Substitutions in a nanobody designed against bacterial ribose 5-phosphate isomerase B

The target was bacterial ribose 5-phosphate isomerase B: MRVALAADHAGVTLKELVKPVLDEMGVTYEDFGTHSMEAVDYPDFAARVARDVAGGRSDRGILVCGTAIGMAMAANKVRGIRAAPVGDLATARLSRSHNDANILALGARVTPTDLALAIVRAFLTTTFEGGRHERRVRKIAALEDGAALERPMSSSSAVSHTS

The starting binder was a 120-residue nanobody: QVQLVESGGALVQPGGSLRLSCAASGFTGPPLLDSWYRQAPGKEREWVAAIRVDSGGTSYEDSVKGRFTISRDDARNTVYLQMNSLKPEDTAVYYCARIVQEDFLAEMYWGQGTQVTVSS

Computed backbone of the complex, before any changes:
């Protein structure tokens, strides 16, 4: 498993604490920044990770900002990304098992450090259940192409990525 | 008042070695992680190496693996970066950082930096 990491200036501390957890789990990673307390624009870092995951180089992404919300919003603009802003273990597991989330977003100012690290472990070890959840995930993907959530009577099964 | 003070930066030739030191003082919270970063002129700061305080476990950025070694001396409250086989691309200001646990959230502190220049 390979993980792409990034944070804005509010998330640098927590991002650095995630690395030892990944090392213990035998997970390889690449850190896309930031690396200082100088203010940065979080969408730039969300985009780096989201493109790496969408392109298939990394299996998962982890993004850290103050609340997780901005990182998740920005990453979700990248085609193929399902970013989950997570603040507890239940939603960490459900984001994987039900939603097939491929990016975890953490809030360094709002989630206790030990809980955030436990969330990382839960996110990276929980499998997607498939079944009825797969149909709903396909509908999320269809929104990226402007496709209707319900097919018209002259239905098209083609998603824009089927060439 | 917390302080991290780096020292040991110098001008060295390619292939040379340096040892950087980072002396920590004034910390009241338990340390979790000590690390080194670097910033070349006109570039973003990048992570170089980290060491876990509880286990001594180390990690390194790919371009420095096998050349750099991070270590701690608990008695002196000092973090080291041994840099071997230095290359011109290692030229940067090197910063140490310490993460401590403060209540429910961890906090990161930075040193002022020490200049390393690798040139013939």
């Amino acid at each position: 498993m390979r993980v792409a990491l990034a944070a804005d200036h509010a998330g640098v501390t927590l991002k650095e604490l995630v690395k030892p957890v990944l090392d213990e789990m035998g997970v390889t990673y690449e850190d896309f920044g930031t690396h200082s307390m100088e203010a940065v624009d979080y969408p730039d870092f969300a985009a780096r990770v989201a493109r790496d995951v969408a392109g298939g180089r990394s299996d998962r992404g982890i993004l850290v900002c103050g609340t997780a919300i901005g990182m998740a919003m920005a990453a979700n603009k990248v085609r193929g990304i399902r970013a989950a802003p997570v603040g507890d273990l239940a939603t960490a597991r459900l984001s994987r098992s039900h939603n097939d989330a491929n990016i975890l977003a953490l809030g360094a100012r709002v989630t206790p450090t030990d809980l955030a690290l436990a969330i990382v472990r839960a996110f990276l070890t929980t499998t997607f259940e498939g079944g009825r959840h797969e149909r709903r995930v396909r509908k999320i993907a269809a929104l990226e192409d402007g496709a209707a959530l319900e097919r018209p009577m002259s239905s098209s099964s083609a998603v824009s990525h089927t060439s | 008042q917390v302080q991290l003070v780096e020292s040991g930066g110098a001008l060295v030739q390619p292939g040379g070695s340096l040892r950087l030191s980072c002396a920590a003082s004034g910390f009241t919270g338990p340390p979790l992680l000590d690390s080194w970063y670097r910033q070349a002129p006109g570039k973003e700061r990048e992570w170089v190496a980290a060491i876990r305080v509880d286990s001594g476990g180390t990690s390194y950025e790919d371009s420095v693996k096998g050349r750099f070694t991070i270590s701690r001396d608990d008695a002196r409250n000092t973090v080291y970066l041994q840099m071997n086989s230095l290359k011109p691309e290692d030229t940067a200001v090197y910063y140490c950082a310490r993460i401590v646990q403060e209540d429910f959230l961890a906090e990161m502190y930075w040193g002022q930096g020490t200049q390393v220049t690798v040139s013939s």

The site comprised a helical face of the target carrying Thr13, Glu16, Leu17 and Pro20, a loop containing His35 and Met37, and a loop from Ala108 to Pro112 leading into a helix at Thr113. The binder's CDR3 reached target Thr13, Leu17, Arg109, Pro112 and Thr113, while CDR1 and CDR2 lay along the helical face and framework residues met Glu16 and the His35 loop. Numbering is sequential along each chain and follows no antibody scheme.

All structures and outcomes were computed rather than measured, and real binding may differ. Each trial modified the best design so far, called the reference.

Trial 1 changed binder leucine 105 to phenylalanine and showed a predicted gain in affinity over the starting reference. In CDR3, Leu105 had rested against target Arg109 alone, whereas Phe105 lay along Arg109, Val110, Thr111 and Pro112. The broad, flat ring probably covered this loop better than the smaller branched chain. The substitution was carried forward.

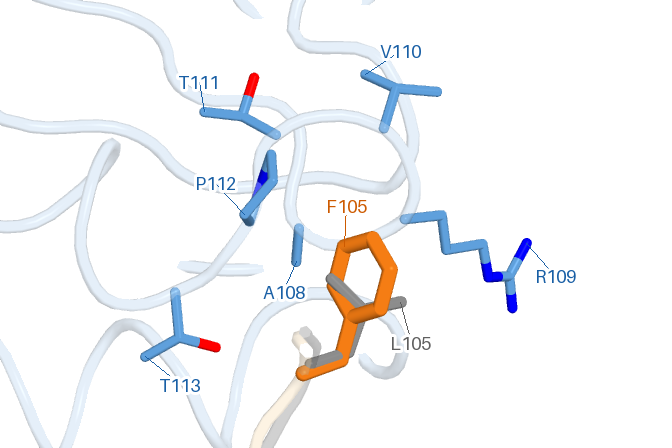
Leucine 105 to phenylalanine is shown with the old side chain in gray, the new one in orange and target Ala108 through Thr113 in blue. In every panel, a dashed line is a polar contact in that particular model; a bond that most other predictions lack is treated as absent in the text.

In trial 2, the modelled outcome for binder phenylalanine 105 to isoleucine was a loss against the reference. Isoleucine only grazed target Ala108, Arg109, Thr111 and Thr113, giving up the ring's close fit to the loop. Hydrophobic character alone appeared insufficient, and Phe105 was kept.

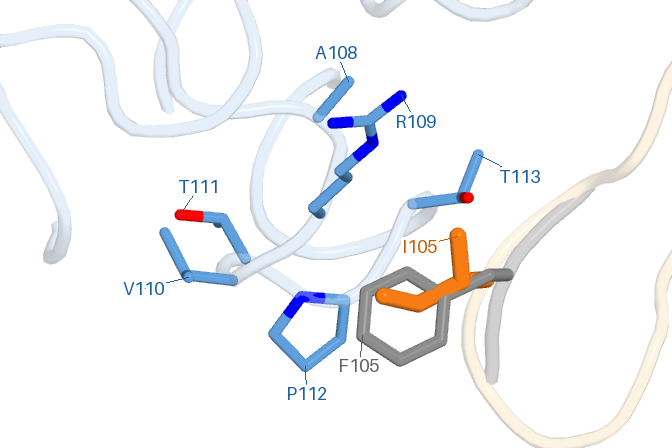
Phenylalanine 105 to isoleucine is shown beside target Ala108 through Thr113.

Trial 3 combined binder isoleucine 99 to tyrosine with phenylalanine 105 to methionine. The prediction was a large loss of affinity. In the reference, Ile99 of CDR3 sat against target Thr13 and Leu17, but the variant could not be placed reliably, leaving its contacts unknown. Crowding by tyrosine or removal of the ring at 105 could have contributed, and neither substitution was retained.

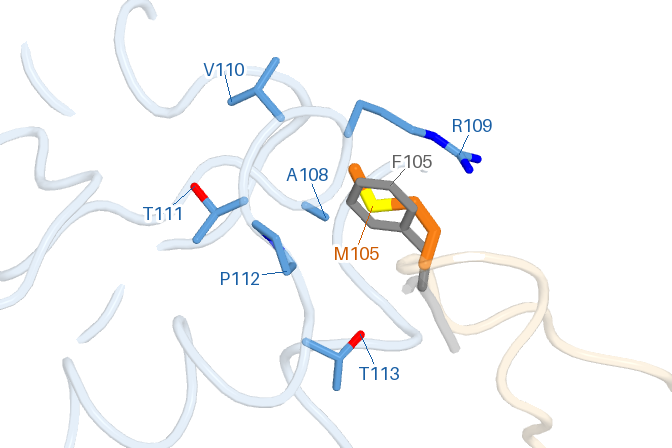
Phenylalanine 105 to methionine is shown with target Ala108 through Thr113.

In trial 4, the binder carrying leucine 32 to tryptophan and arginine 52 to histidine showed a large predicted loss of affinity relative to the reference. In CDR1, Trp32 kept the contact with target Leu17 and added Thr113 and Leu117. In CDR2, His52 stayed against target Pro20 but lost the packing and salt bridge with Glu24. The wider reach of tryptophan thus came with no net benefit, although the two effects could not be separated. Both substitutions were dropped.

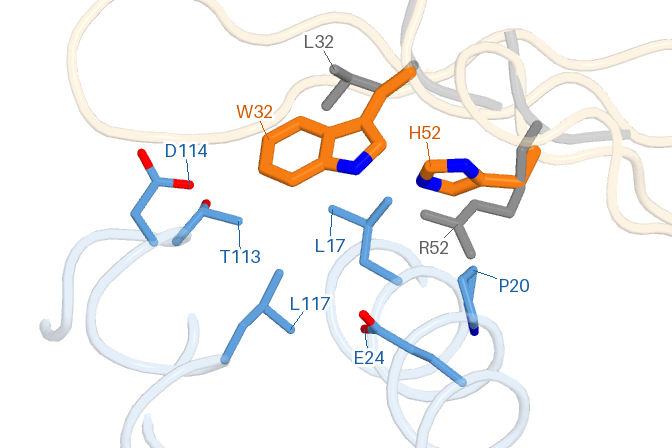
Leucine 32 to tryptophan and arginine 52 to histidine are shown with target Leu17, Pro20, Glu24, Thr113 and Leu117.

The computed outcome of trial 5, binder leucine 33 to isoleucine with alanine 106 to lysine, was a large loss against the reference. Leu33 of CDR1 had contacted target Glu16, and Ala106 of CDR3 had nestled against target Thr113 with a backbone hydrogen bond. No dependable bound arrangement emerged for the variant. A long, charged lysine may have fitted poorly in place of alanine, but the altered branching at 33 could also have mattered. The reference was unchanged.

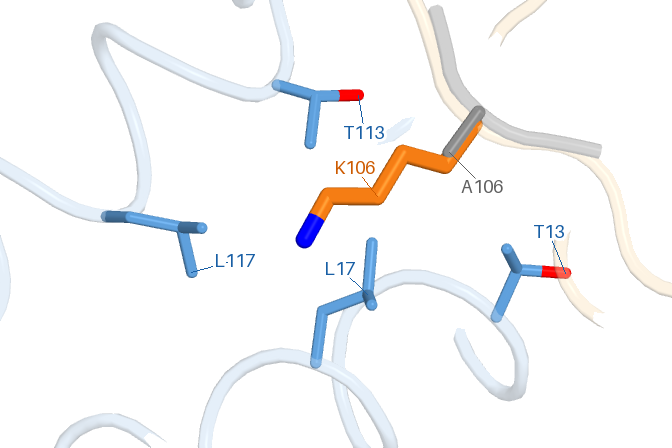
Alanine 106 to lysine is overlaid on the reference pose, with target Thr13, Leu17, Thr113 and Leu117.

Trial 6 changed binder phenylalanine 104 to leucine and phenylalanine 105 to histidine. Predicted affinity fell. Leu104 preserved the contact with target Pro112 and the backbone hydrogen bond with Thr113. His105 formed a hydrogen bond to the backbone of target Ala108 but packed only against Thr111. Elsewhere, binder Arg52 gained a salt bridge with target Asp23, while binder Tyr37 and Arg45 lost their contacts with target Glu16 and His35, respectively. Reduced coverage of the loop was one plausible cause, and the pair was not kept.

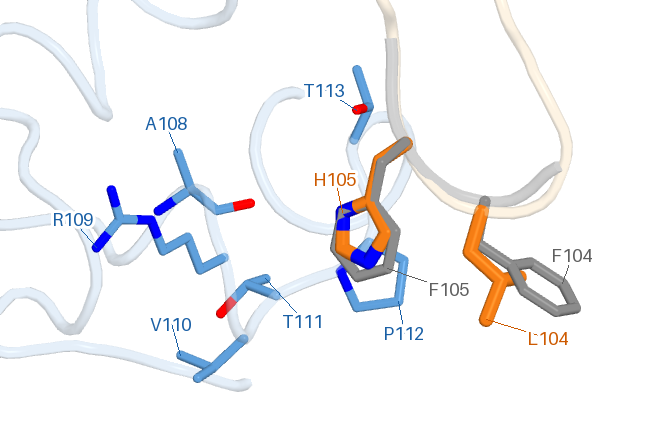
Phenylalanine 104 to leucine and phenylalanine 105 to histidine are shown beside target Ala108 through Thr113.

In trial 7, the binder with phenylalanine 105 to glutamine showed much lower predicted affinity than the reference. Its position on the target was too uncertain to assign contacts. Because this substitution was made alone, it suggested that a flexible, polar amide could not replace the ring along target Arg109 to Pro112. Phe105 remained.

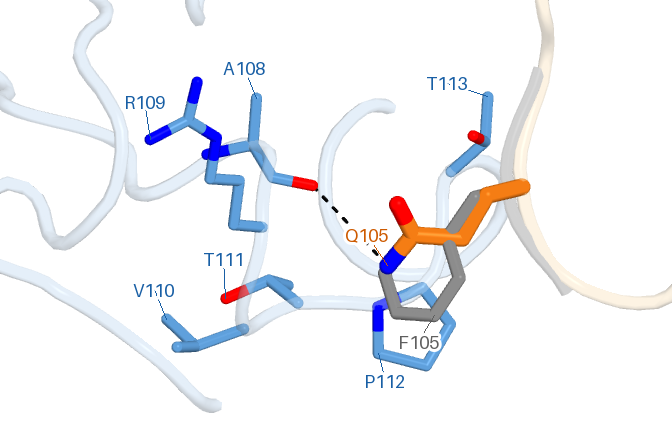
Phenylalanine 105 to glutamine is shown with target Ala108 through Thr113.

For trial 8, binder leucine 33 to tyrosine with phenylalanine 105 to serine, the modelled result was a large loss against the reference. The variant had no well-defined placement. Serine was probably too small and polar to cover the target loop, though the bulkier tyrosine near target Glu16 may have shared responsibility. Neither was adopted.

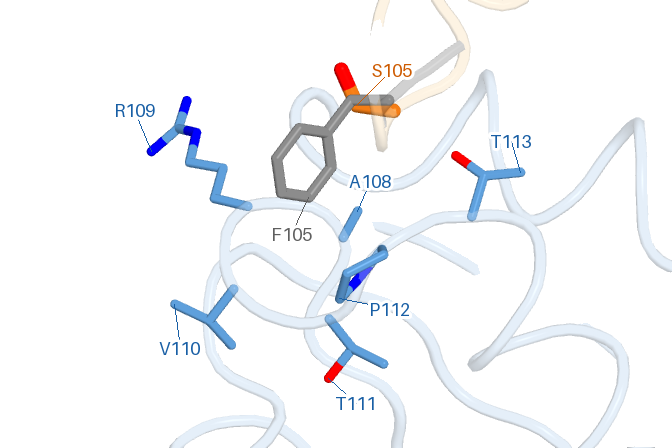
Phenylalanine 105 to serine is overlaid on the reference pose, beside target Ala108 through Thr113.

Trial 9 changed binder phenylalanine 104 to glycine. The predicted outcome was a loss of affinity. The backbone hydrogen bond with target Thr113 survived, but the contact with Pro112 disappeared with the side chain. That missing contact, or the added flexibility of glycine in CDR3, could have explained the result. Phe104 was kept.

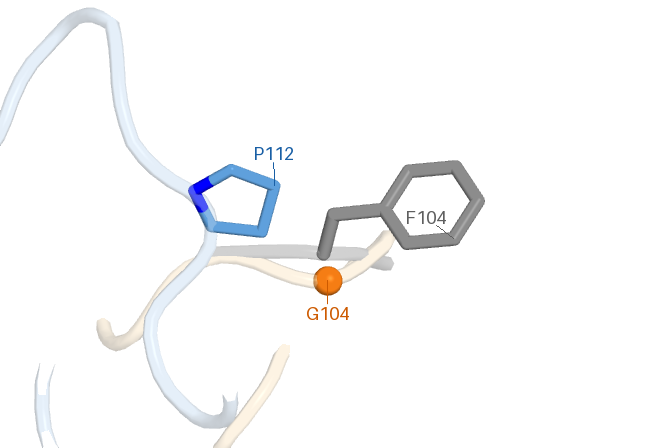
Phenylalanine 104 to glycine is shown beside target Pro112.

In trial 10, the binder carrying alanine 106 to serine showed lower computed affinity than the reference. Serine retained the backbone hydrogen bond to target Thr113 and added one through its hydroxyl. However, alanine's packing against Thr113 was lost, as was the contact between binder Phe105 and target Arg109. The new bond apparently did not compensate for the looser fit, and Ala106 stayed.

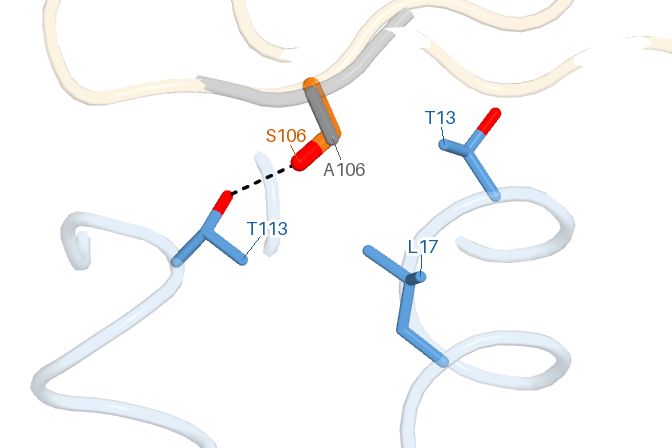
Alanine 106 to serine is shown with target Thr13, Leu17 and Thr113.

The predicted outcome of trial 11, binder methionine 108 to asparagine, was a large loss relative to the reference. Met108 of CDR3 had spanned target Val12, Thr13 and Met37, whereas Asn108 reached only Thr13 and Met37. The shorter, polar side chain probably suited this largely nonpolar patch poorly, and it was not carried forward.

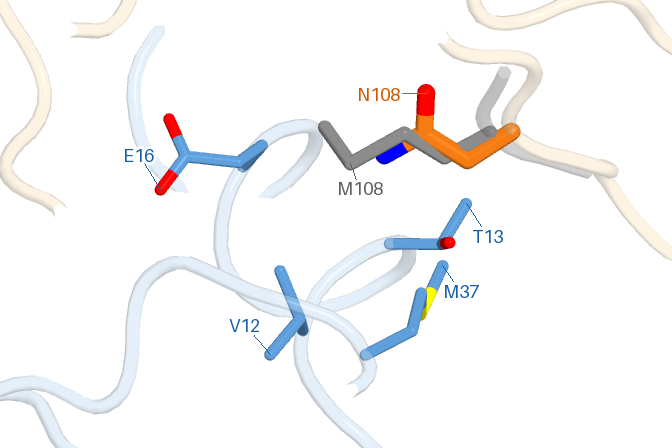
Methionine 108 to asparagine is shown with target Val12, Thr13, Glu16 and Met37.

Trial 12 paired binder arginine 52 to asparagine with glutamate 107 to tyrosine. Predicted affinity was about the same. Asn52 lost the salt bridge with target Glu24 and only brushed Pro20, while CDR3 position 107 had marginal contact with target Thr13 before and after. Either the salt bridge contributed little or the substitutions offset each other. The reference stood.

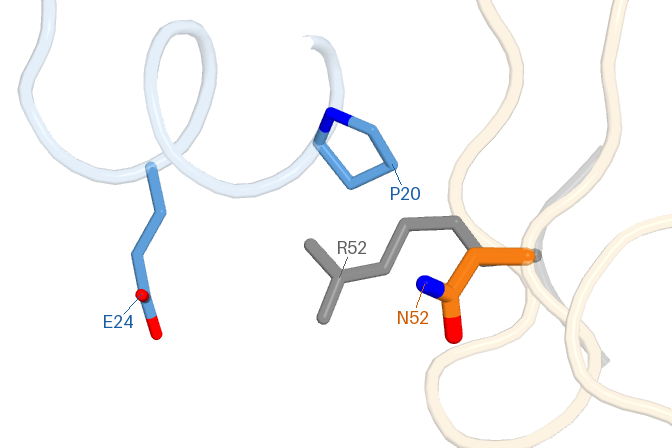
Arginine 52 to asparagine is shown beside target Pro20 and Glu24.

In trial 13, the binder with proline 30 to arginine and glutamine 101 to leucine showed a predicted gain in affinity over the reference. Position 30 in CDR1 made no persistent target contact with either side chain. In CDR3, Gln101 had also lacked one, while Leu101 lightly touched target Thr113 and Asp114. Packing was lost between binder Tyr37 and target Glu16, and between binder Arg45 and target His35. These contacts did not clearly explain the gain, and neither substitution could be credited alone. Both entered the reference.

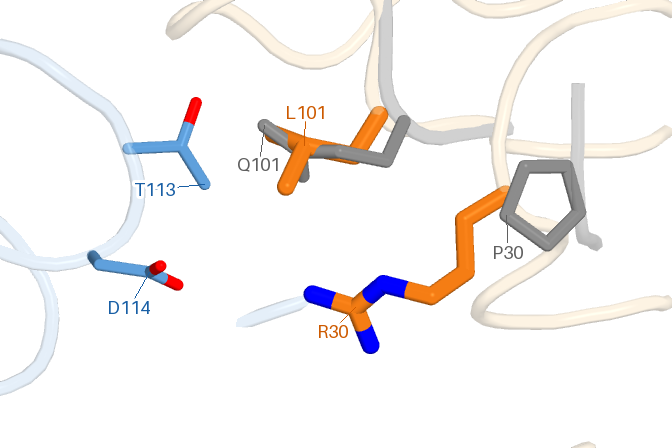
Proline 30 to arginine and glutamine 101 to leucine are shown with target Thr113 and Asp114.

For trial 14, binder arginine 52 to valine, the modelled outcome was a gain over the updated reference. Valine kept the contact with target Pro20 but gave up the salt bridge with Glu24, and binder Tyr37 lost its hydrogen bond to target Glu16. A compact nonpolar side chain may have matched the proline ring without the cost of immobilizing a long arginine. Val52 was carried forward.

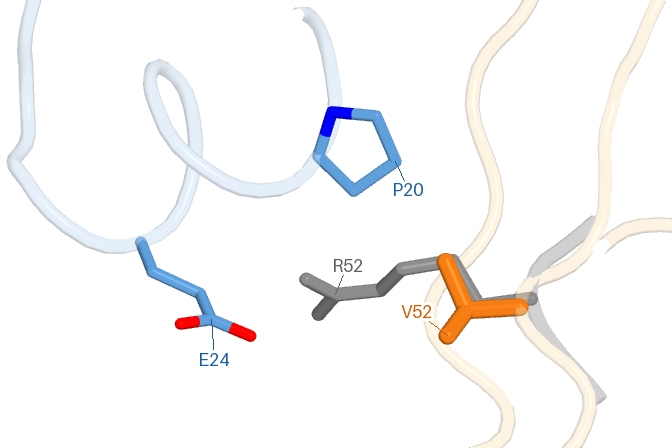
Arginine 52 to valine is shown beside target Pro20 and Glu24.

Trial 15 changed binder leucine 33 to histidine. The prediction was a loss of affinity. The side chain's contact moved from target Glu16 to Leu17, suggesting that the rigid, more polar ring sat less favorably on the helix. Leu33 was retained.

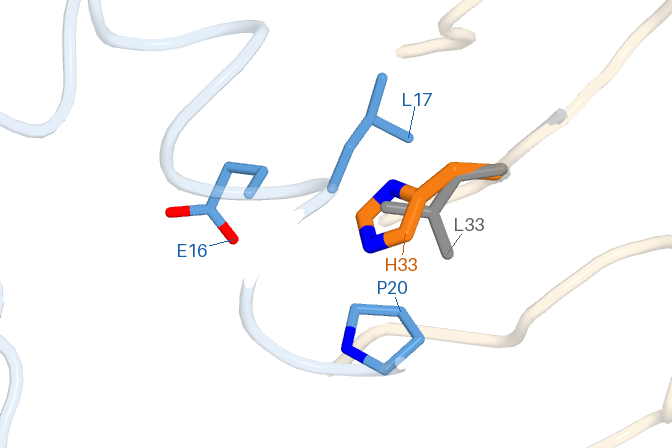
Leucine 33 to histidine is shown with target Glu16, Leu17 and Pro20.

The best design came from trial 14 and differed from the start by Arg30, Val52, Leu101 and Phe105. Its interface was modelled with confidence, and its predicted binding was far better than that of the starting nanobody.

Its sequence was: QVQLVESGGALVQPGGSLRLSCAASGFTGRPLLDSWYRQAPGKEREWVAAIVVDSGGTSYEDSVKGRFTISRDDARNTVYLQMNSLKPEDTAVYYCARIVLEDFFAEMYWGQGTQVTVSS

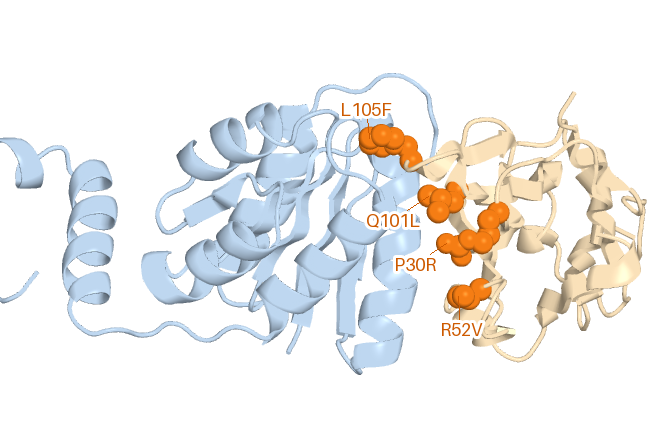
The final complex is shown with the target in pale blue, the binder in pale orange and the side chains differing from the start as orange spheres.

Overall, the predictions favored a largely nonpolar interface centered on CDR3. They preferred phenylalanine at binder position 105 to cover target Arg109 through Pro112, a small alanine at 106 against target Thr113, and a long, nonpolar methionine at 108 beside target Thr13 and Met37. Binder positions 104 and 106 supplied backbone hydrogen bonds to target Thr113. Along the helical face, the favored design placed aliphatic binder residues, with Leu32 on target Leu17, Leu33 on Glu16, Val52 on Pro20, and Ile99 on Thr13 and Leu17. Binder Trp110, which was never varied, contacted target Met37. Binder Arg30 and Leu101 were supported only as a pair, with Leu101 resting on target Thr113 in the final model.

The predictions argued against aliphatic or polar replacements for binder Phe105, and against glycine at 104, serine at 106, asparagine at 108 and histidine at 33. Larger side chains at 32, 99 and 106 fared poorly but were tested only in combinations. Close packing generally appeared more valuable than added hydrogen bonds, and the salt bridge to target Glu24 was dispensable.